# Nanobody designs against the copper chaperone PCu(A)C

Target, PCu(A)C from Betaproteobacteria: MNLGSVACALLLGAAASAWAGSGDVLANNPWLRESVPGQDTASLQMNLTSIRPARLVAVSSPLSAAVKIQRLYPERGKVKAREVDSLRLPKRYTVVFGDKDFALMLVGLKKQLNAGDRVPVSLTVEFSDKRTLKLDIEAEVKPLDLSYKHYRGREVQDHR

Starting nanobody, numbered sequentially along the chain: QVQLVESGGGLVQAGGSLRLSCAASGFTSLINFDAWYRQAPGKEREWVAAISSDSSTMKYADSVKGRFTISRDNAKNTVYLQMNSLKPEDTAVYYCYVNLLGAYWGQGTQVTVSA

Predicted starting complex, target first:
Amino acid sequence: MNLGSVACALLLGAAASAWAGSGDVLANNPWLRESVPGQDTASLQMNLTSIRPARLVAVSSPLSAAVKIQRLYPERGKVKAREVDSLRLPKRYTVVFGDKDFALMLVGLKKQLNAGDRVPVSLTVEFSDKRTLKLDIEAEVKPLDLSYKHYRGREVQDHR
Amino acid sequence: QVQLVESGGGLVQAGGSLRLSCAASGFTSLINFDAWYRQAPGKEREWVAAISSDSSTMKYADSVKGRFTISRDNAKNTVYLQMNSLKPEDTAVYYCYVNLLGAYWGQGTQVTVSA
């Protein structure tokens, strides 16, 4: 029985460096729907996971006046929202924004969101030891899902 | 689940008026933004009008400015499109659109304007 295979784990000191570059928080698949003229709000879709107990304490974007953190809840057969100052990120639990429980709402949009745009978003996460981490991400603006037989995309502008 | 129901379409002579309604069910009190789109036979769907959640901002396509008025009644979760001075080129299926947590579309209501 040869314990020499333990030496392969030590040769993965590079595996330890794979950890060092990642940080404790993953923001996955951030995206927004394209907006219509005059639309002043947008819901940021995103999955957020912290490997340690933490709180999301701020969200901002240069394309909006503010980003509201909201808890969603049912009341009398309807969905209601409550704005919160921060939101718990349980250890290794993925929080889904734009789902039945939570929303990130950009309010006071400064310009129309066009499909293919990249929207800068900054997240601030506070850990239990009061250390903070700022994540700068980009949300992809996706086309509206209008209907299968009616959607044409950008080719319309070229056929005037 | 969110459901949008349009009504108020029909056949009308040029110069006439129609009022479309879009009633939403399945949630209230969320910040939302409402719009009307239309699609004529053989054409791309086009945006017509939009209204912000607090009714402070209303926007119109150039082709309908001065003739159409968008409004909302948040107590009834209903958005309206008042269409005046209708023209044959306004003939289309009109769709209600709500952008909230998701994108939601009505099934459409036919508007036909005869000469």
């Amino acid at each position: 029985m040869n314990l020499g295979s333990v030496a392969c784990a030590l040769l993965l000191g590079a595996a330890a460096s794979a950890w060092a570059g990642s940080g404790d928080v993953l923001a996955n698949n951030p995206w927004l729907r394209e907006s219509v003229p005059g639309q002043d709000t947008a819901s940021l879709q995103m999955n957020l996971t912290s490997i340690r107990p933490a709180r999301l304490v701020a969200v901002s974007s240069p394309l909006s006046a503010a980003v509201k953190i909201q808890r969603l809840y049912p009341e009398r057969g309807k969905v209601k929202a409550r704005e919160v100052d921060s939101l718990r990120l349980p250890k290794r639990y993925t929080v889904v924004f734009g789902d039945k429980d939570f929303a990130l709402m950009l309010v006071g949009l400064k310009k129309q969101l066009n499909a293919g745009d990249r929207v800068p978003v900054s997240l601030t996460v506070e850990f239990s030891d009061k250390r903070t981490l700022k994540l700068d991400i980009e949300a992809e603006v996706k086309p509206l899902d209008l209907s299968y037989k009616h959607y044409r995309g950008r080719e319309v502008q070229d056929h005037r | 689940q969110v459901q949008l129901v349009e009504s108020g379409g029909g056949l009308v002579q040029a110069g006439g008026s129609l009022r479309l309604s879009c009633a939403a069910s399945g949630f209230t009190s969320l910040i939302n933004f409402d719009a009307w789109y239309r699609q004529a036979p053989g054409k791309e769907r086009e945006w017509v009008a939009a209204i912000s959640s607090d009714s402070s901002t209303m926007k119109y396509a150039d082709s309908v400015k001065g003739r159409f008025t968008i409004s909302r009644d948040n107590a009834k979760n209903t958005v309206y499109l008042q269409m005046n001075s209708l023209k044959p080129e306004d003939t289309a299926v009109y769709y209600c659109y709500v952008n909230l947590l998701g994108a939601y579309w009505g099934q459409g209501t036919q508007v036909t304007v005869s000469a």

All structures and changes in binding here are computed, not measured.

## The loops facing target Gln39, Asp40 and Ala81

Q: Is changing the nanobody's Met58 to Ile and Asn99 to Arg predicted to compromise binding?

A: Yes, severely, so the start remains the working design. Binder Asn99, in CDR3, hydrogen-bonds to target Gln39, while Met58, in CDR2, has no steady contact. The variant cannot be placed reliably. A long, positive arginine may fit poorly near target Arg33.

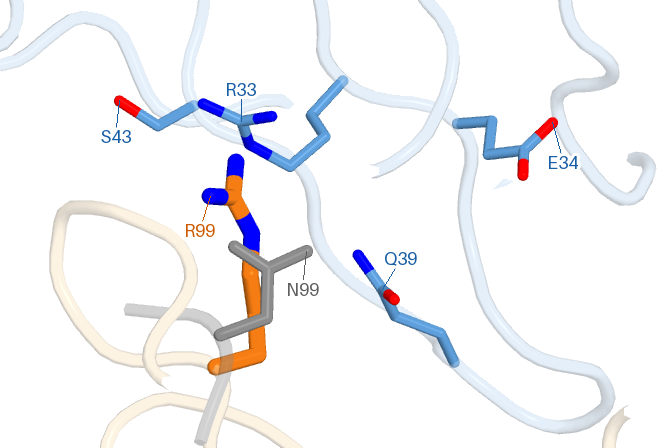
Asn99 to Arg near target Arg33, Glu34 and Gln39, with the old side chain gray, the new one orange and target residues blue. In every panel, a dashed line is a polar contact in that particular model; only those that persist from model to model count as bonds in the text.

Q: Can I order the nanobody with Leu30 to Ile and Ser52 to Arg without expecting weaker binding?

A: Yes, predicted binding improves greatly, and this becomes the working design. In CDR2, Ser52 only grazes target Asp40, whereas arginine forms a salt bridge with it. In CDR1, Ile30 keeps leucine's contact with target Ala81 but loses Val79. The pose shifts, bringing binder Phe33 against target Asp40 and binder Trp105 against target Leu144. The charge pair is the likeliest reason for the gain, though neither replacement is tested alone.

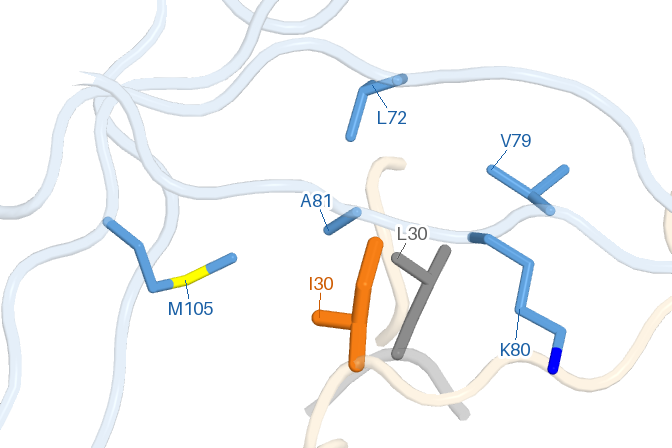
Leu30 to Ile near target Val79, Lys80 and Ala81.

Q: Is the nanobody expected to keep, gain or lose binding with Met58 to Lys and Asn99 to Thr?

A: It is likely to gain, and both replacements join the working design. Binder position 58 still has no steady contact, and Thr99 brushes target Arg33 and Gln39 just as asparagine does in the shifted pose. Binder Lys59 gains contact with target Pro37, but the contacts explain little of the improvement.

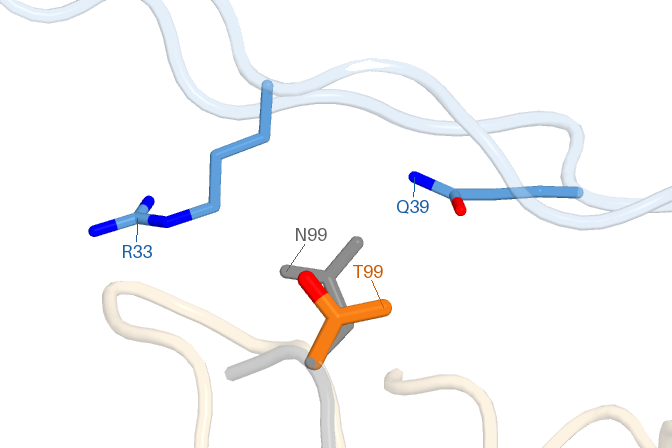
Asn99 to Thr beside target Arg33 and Gln39.

Q: Is predicted binding worse or better with the nanobody's Phe33 to Leu and Arg52 to Ser?

A: Much worse, with no dependable placement on the target. Binder Phe33, in CDR1, lies against the target's Gly38, Gln39 and Asp40, and binder Arg52 pairs with Asp40. Shrinking the ring and removing the charge probably weakens two holds on the same loop.

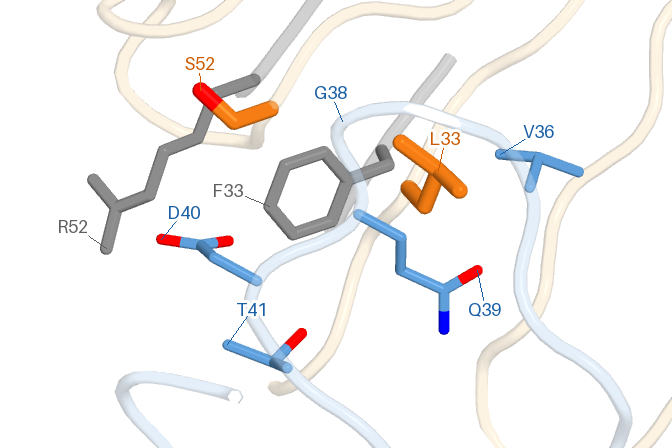
Phe33 to Leu and Arg52 to Ser by target Gly38, Gln39 and Asp40.

## CDR3 between target Arg33 and Asp99

Q: True or false: Gly26 to Asp with Leu101 to Met is predicted to cost the nanobody some binding.

A: True, so neither is kept. Binder Leu101 touches target Leu72, and its backbone hydrogen-bonds to target Arg33. Methionine keeps Leu72 and reaches target Gly98, but the bond disappears. In CDR1, Asp26 loses glycine's faint contact with target Gly77. Either loss could contribute.

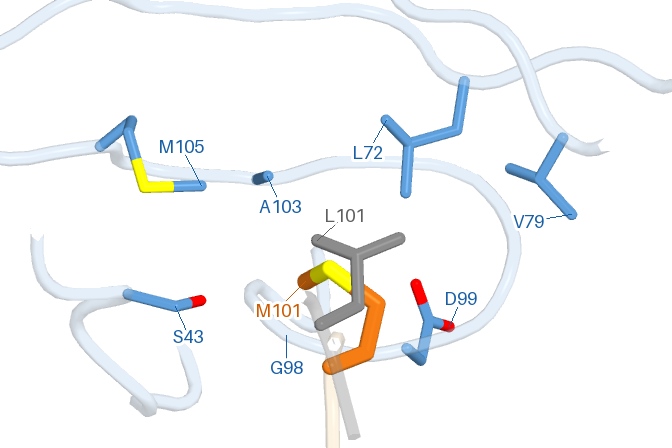
Leu101 to Met near target Leu72, Gly98 and Met105.

Q: Tell me whether the nanobody's Asp34 to His and Gly102 to Trp are predicted to compromise binding.

A: No, they are predicted to strengthen it, and both enter the working design. Binder position 34, in CDR1, has no steady contact either way. Gly102 skims target Arg33, and tryptophan adds only light touches on Val79, Gly98 and Asp99. Binder Phe27 gains target Lys78. These small changes leave the cause unclear.

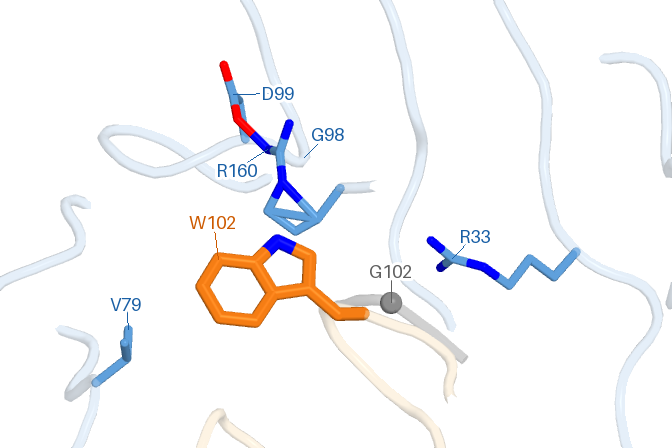
Gly102 to Trp near target Arg33, Val79, Gly98 and Asp99.

Q: Can I order the nanobody with Arg52 to Ile and Trp102 to Asp and expect binding to hold?

A: No, predicted binding drops sharply, and no reliable complex emerges. Isoleucine cannot make the salt bridge to target Asp40. Binder Asp102 also puts a negative charge where tryptophan brushes target Asp99, so repulsion may add to the damage.

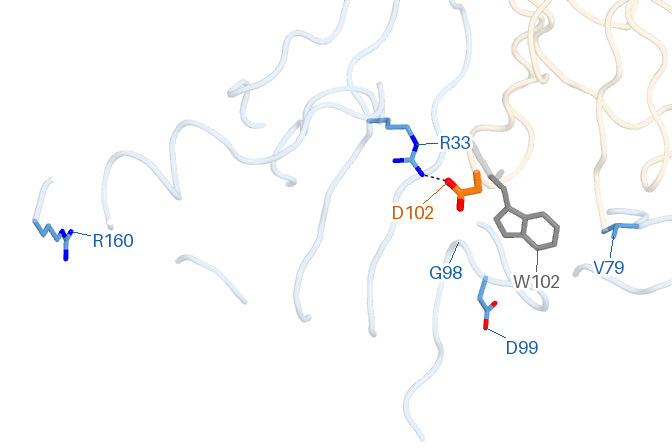
Trp102 to Asp near target Arg33, Gly98 and Asp99.

Q: Should the nanobody keep, gain or lose predicted binding with Thr99 to Arg and Tyr104 to His?

A: It is likely to lose a great deal. Binder Thr99 sits lightly against target Arg33 and Gln39, while Tyr104, also in CDR3, makes no steady contact. The variant's position on the target is uncertain. Arg99 has now fared badly alongside two different replacements, which points to its bulk or charge.

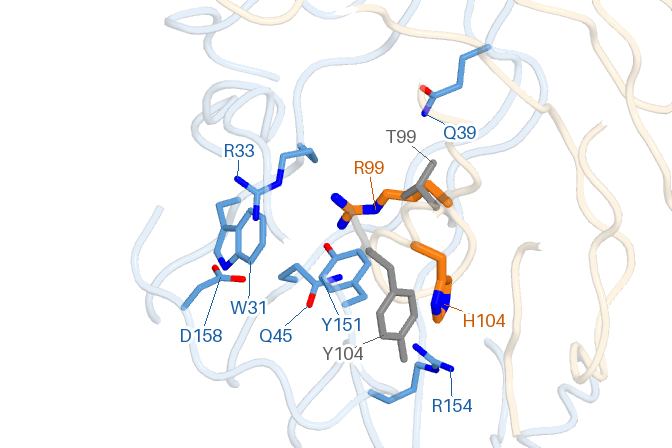
Thr99 to Arg and Tyr104 to His, with target Trp31, Arg33 and Gln39.

Q: Is modelled binding worse or better with the nanobody's Thr99 to Asn and Trp102 to His?

A: Far worse. Binder Asn99 recovers its hydrogen bond to target Gln39, His102 rests against target Asp99, and target Lys78 trades binder Phe27 for Thr28. These contacts do not explain the drop, but they show that an extra hydrogen bond need not improve a design.

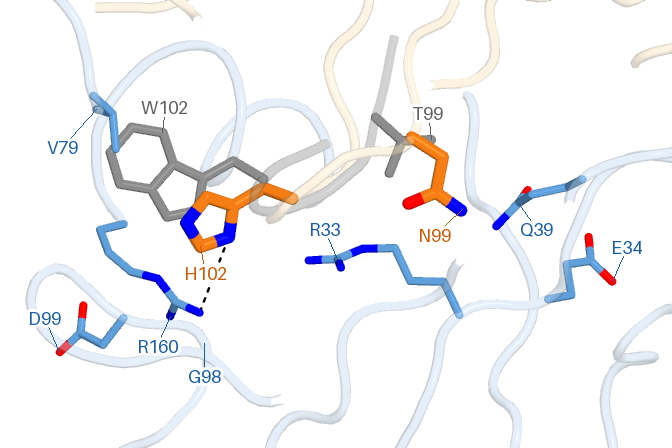
Trp102 to His and Thr99 to Asn near target Arg33, Gln39 and Asp99.

## Around target Val36 and Met105

Q: True or false: Ala50 to Trp with Leu101 to Trp would cost the nanobody predicted binding.

A: True, and heavily. In CDR2, Trp50 keeps alanine's contact with target Val36, adds Gly38 and hydrogen-bonds to the Pro37 backbone. Binder Trp101 gives up the backbone bond to target Arg33 for bonds to Ser43 and Gln70, and spreads over more of the surface around Leu72 and Met105. However, the pose shifts, and binder Phe27, Phe33 and Lys59 lose target Lys78, Asp40 and Pro37, respectively. The two large rings seem to displace a better fit.

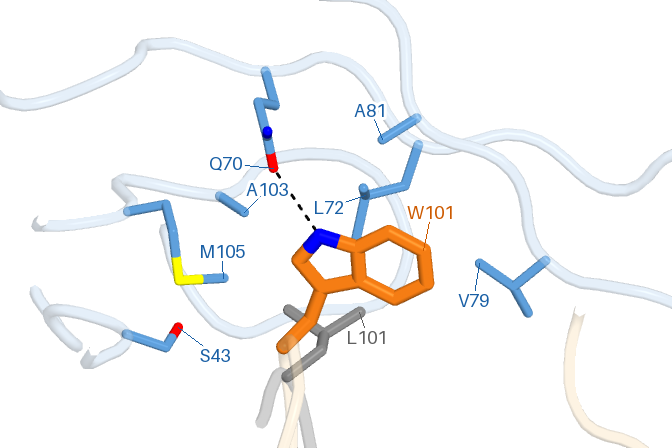
Leu101 to Trp among target Ser43, Gln70, Leu72 and Met105.

Q: Are the nanobody's Phe27 to Trp and Leu100 to Tyr expected to compromise binding?

A: No, predicted binding is about the same, and the working design stands. In CDR1, Phe27 covers target Gly77, Lys78 and Val79, while tryptophan keeps only Val79. In CDR3, Tyr100 retains target Thr41 and Met105 but loses Ala42 and the backbone bond to Arg33. As the pose shifts, binder Ser29 bonds to the target's Val79 backbone and binder Trp102 meets target Leu72 and Asp99, perhaps compensating.

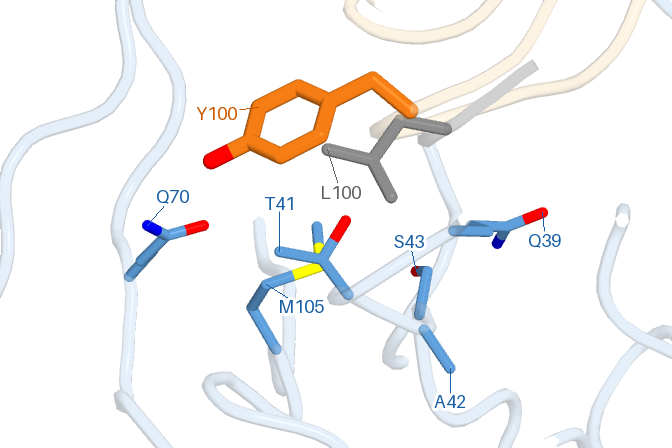
Leu100 to Tyr near target Thr41, Ala42 and Met105.

## The target loop from Val36 to Asp40

Q: Can I order the nanobody with Phe33 to Gln and Ala103 to Ser without expecting a loss?

A: No, predicted binding falls steeply. Binder Gln33 keeps target Gln39 but exchanges Asp40 for Val36. In CDR3, Ser103 adds a hydrogen bond to alanine's contact with target Arg33, while binder Phe27 loses target Lys78. The new bond apparently cannot make up for the missing flat ring at position 33.

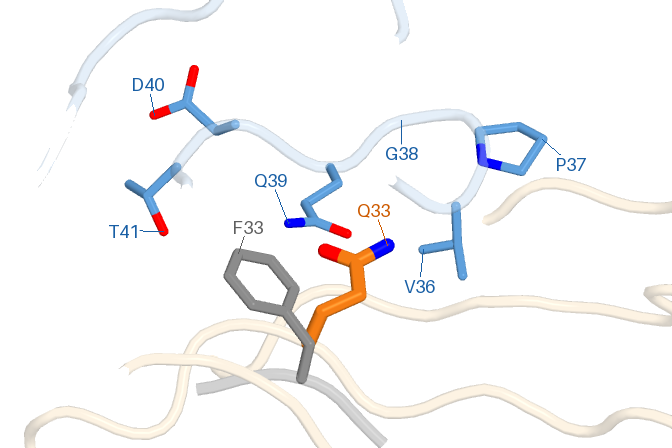
Phe33 to Gln beside target Val36, Gln39 and Asp40.

Q: Is the nanobody likely to keep, gain or lose binding with Phe33 to Asp and Tyr104 to Phe?

A: It is predicted to lose substantially. Binder position 104 stays without steady contact, making position 33 the stronger suspect. Aspartate there touches only target Gln39 and brings a like charge near target Asp40. Binder Leu101 gains a backbone bond to target Gln45, but binder Phe27 again loses target Lys78.

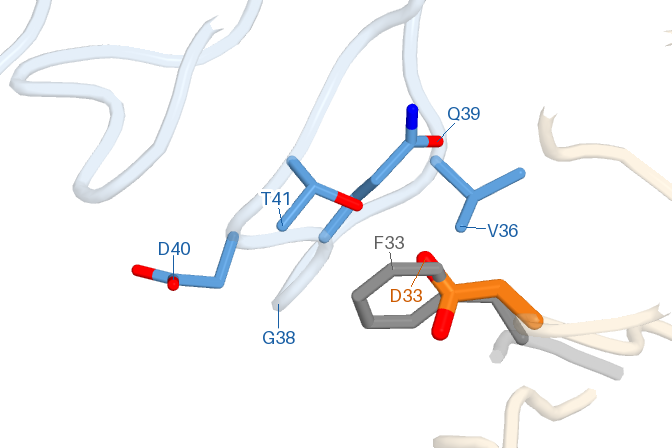
Phe33 to Asp beside target Gln39 and Asp40.

Q: Is predicted binding worse or better with the nanobody's Arg52 to Phe and Leu100 to Glu?

A: Much worse. Binder Phe52 lies against target Val36, Gly38 and Gln39 but cannot form the Asp40 salt bridge. Binder Leu100 nestles among target Thr41, Ala42 and Met105, whereas glutamate merely grazes Ser43 and Met105, and the pose shifts. A charge probably suits this largely nonpolar patch poorly.

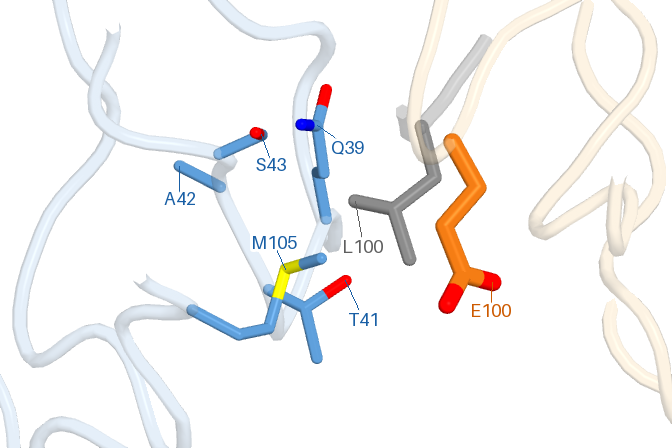
Leu100 to Glu near target Thr41, Ala42, Ser43 and Met105.

Q: True or false: Ala35 to Tyr with Ala50 to Met is expected to cost the nanobody binding.

A: True. The predicted loss is large, and the variant has no trustworthy placement. Both binder alanines, in CDR1 and CDR2, touch target Val36. Their small size probably leaves room for the valine, which larger side chains would crowd out.

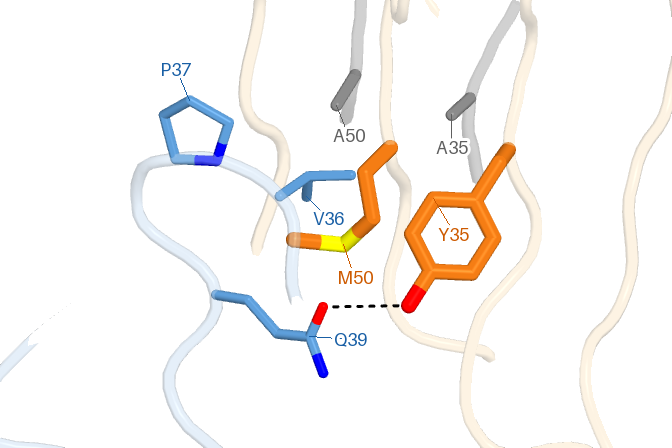
Ala50 to Met and Ala35 to Tyr around target Val36 and Pro37.

## The target surface around Val79

Q: Tell me whether the nanobody's Phe27 to Gln and Leu101 to Val are predicted to compromise binding.

A: No, predicted binding is roughly unchanged, and neither is adopted. Binder Gln27 keeps only target Val79. Binder Val101 loses target Leu72 and Gly98, but adds Ala103 and retains Met105 and the backbone bond to Arg33. Binder Ser29 bonds to the target's Val79 backbone and binder Trp102 reaches target Leu72 and Asp99, so neighbours again seem to compensate.

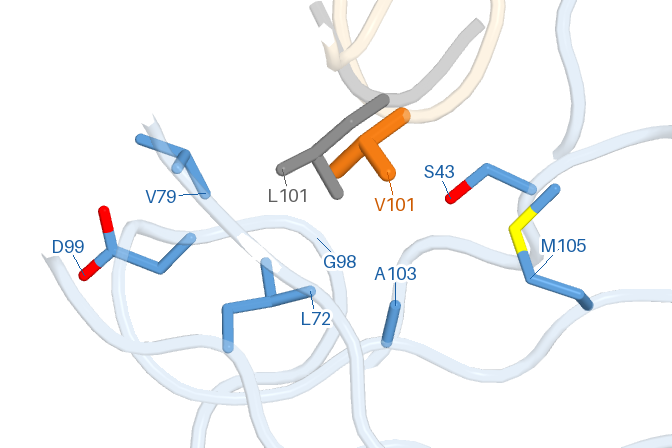
Leu101 to Val near target Leu72, Ala103 and Met105.

Q: Can I order the nanobody with Phe27 to Ile and Trp102 to Gly and expect binding to hold?

A: Yes, predicted binding improves, and this becomes the working design. Binder Ile27 keeps target Gly77, Lys78 and Val79, while the restored Gly102 makes a backbone hydrogen bond to target Asp99. The pose shifts, and binder Ile30 meets target Lys80. Binder Leu101 gains target Val79 and Asp99 but loses its bond to Arg33. Removing the bulky ring may let CDR3 settle closer, though the credit cannot be divided between the replacements.

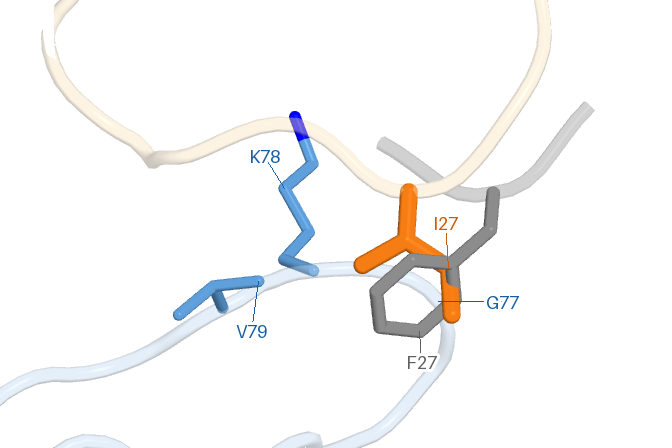
Phe27 to Ile against target Gly77, Lys78 and Val79.

## What the target wants from a binder

That last design is the best overall, with a confidently modelled interface and far better predicted binding than the start. It carries Phe27 to Ile, Leu30 to Ile, Asp34 to His, Ser52 to Arg, Met58 to Lys and Asn99 to Thr.

Its sequence: QVQLVESGGGLVQAGGSLRLSCAASGITSIINFHAWYRQAPGKEREWVAAIRSDSSTKKYADSVKGRFTISRDNAKNTVYLQMNSLKPEDTAVYYCYVTLLGAYWGQGTQVTVSA

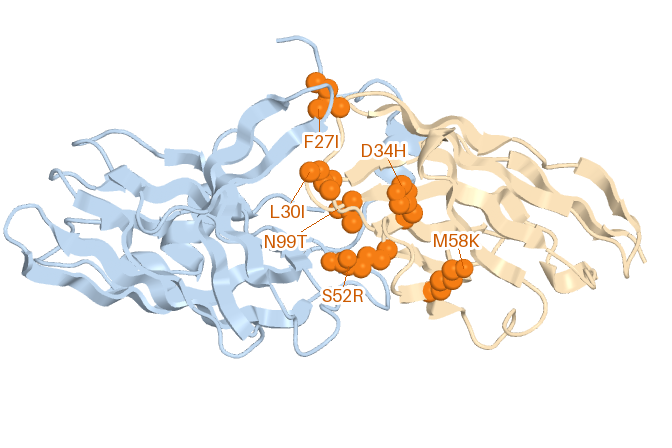
The whole final complex, with the target pale blue, the binder pale orange and side chains that differ from the start as orange spheres.

Because replacements come in pairs, preferences at single positions are inferences. The predictions most consistently favor binder Arg52 paired with target Asp40 and binder Phe33 against target Gln39. Every design that replaces either fares far worse. They also favor small side chains at binder positions 35 and 50, which surround target Val36 together with binder Tyr37 and Tyr97.

In CDR3, the predictions favor a small threonine at 99, a leucine at 100 against target Thr41, Ala42 and Met105, and another at 101 against target Leu72 and Val79. Tyr100 and Val101 appear tolerated, and glycine suffices at 102, where its backbone bonds to target Asp99. In CDR1, isoleucines at 27 and 30 cover the target from Gly77 to Lys80, although position 27 seems permissive. The binder's framework residues Arg45, Tyr95 and Trp105 hold the target's Leu144 to Leu146 stretch and are never varied here.

The predictions argue against arginine at binder position 99, acidic side chains at 33, 100 or 102, and added bulk around target Val36. Extra contacts and hydrogen bonds are a poor trade when they disturb the existing fit.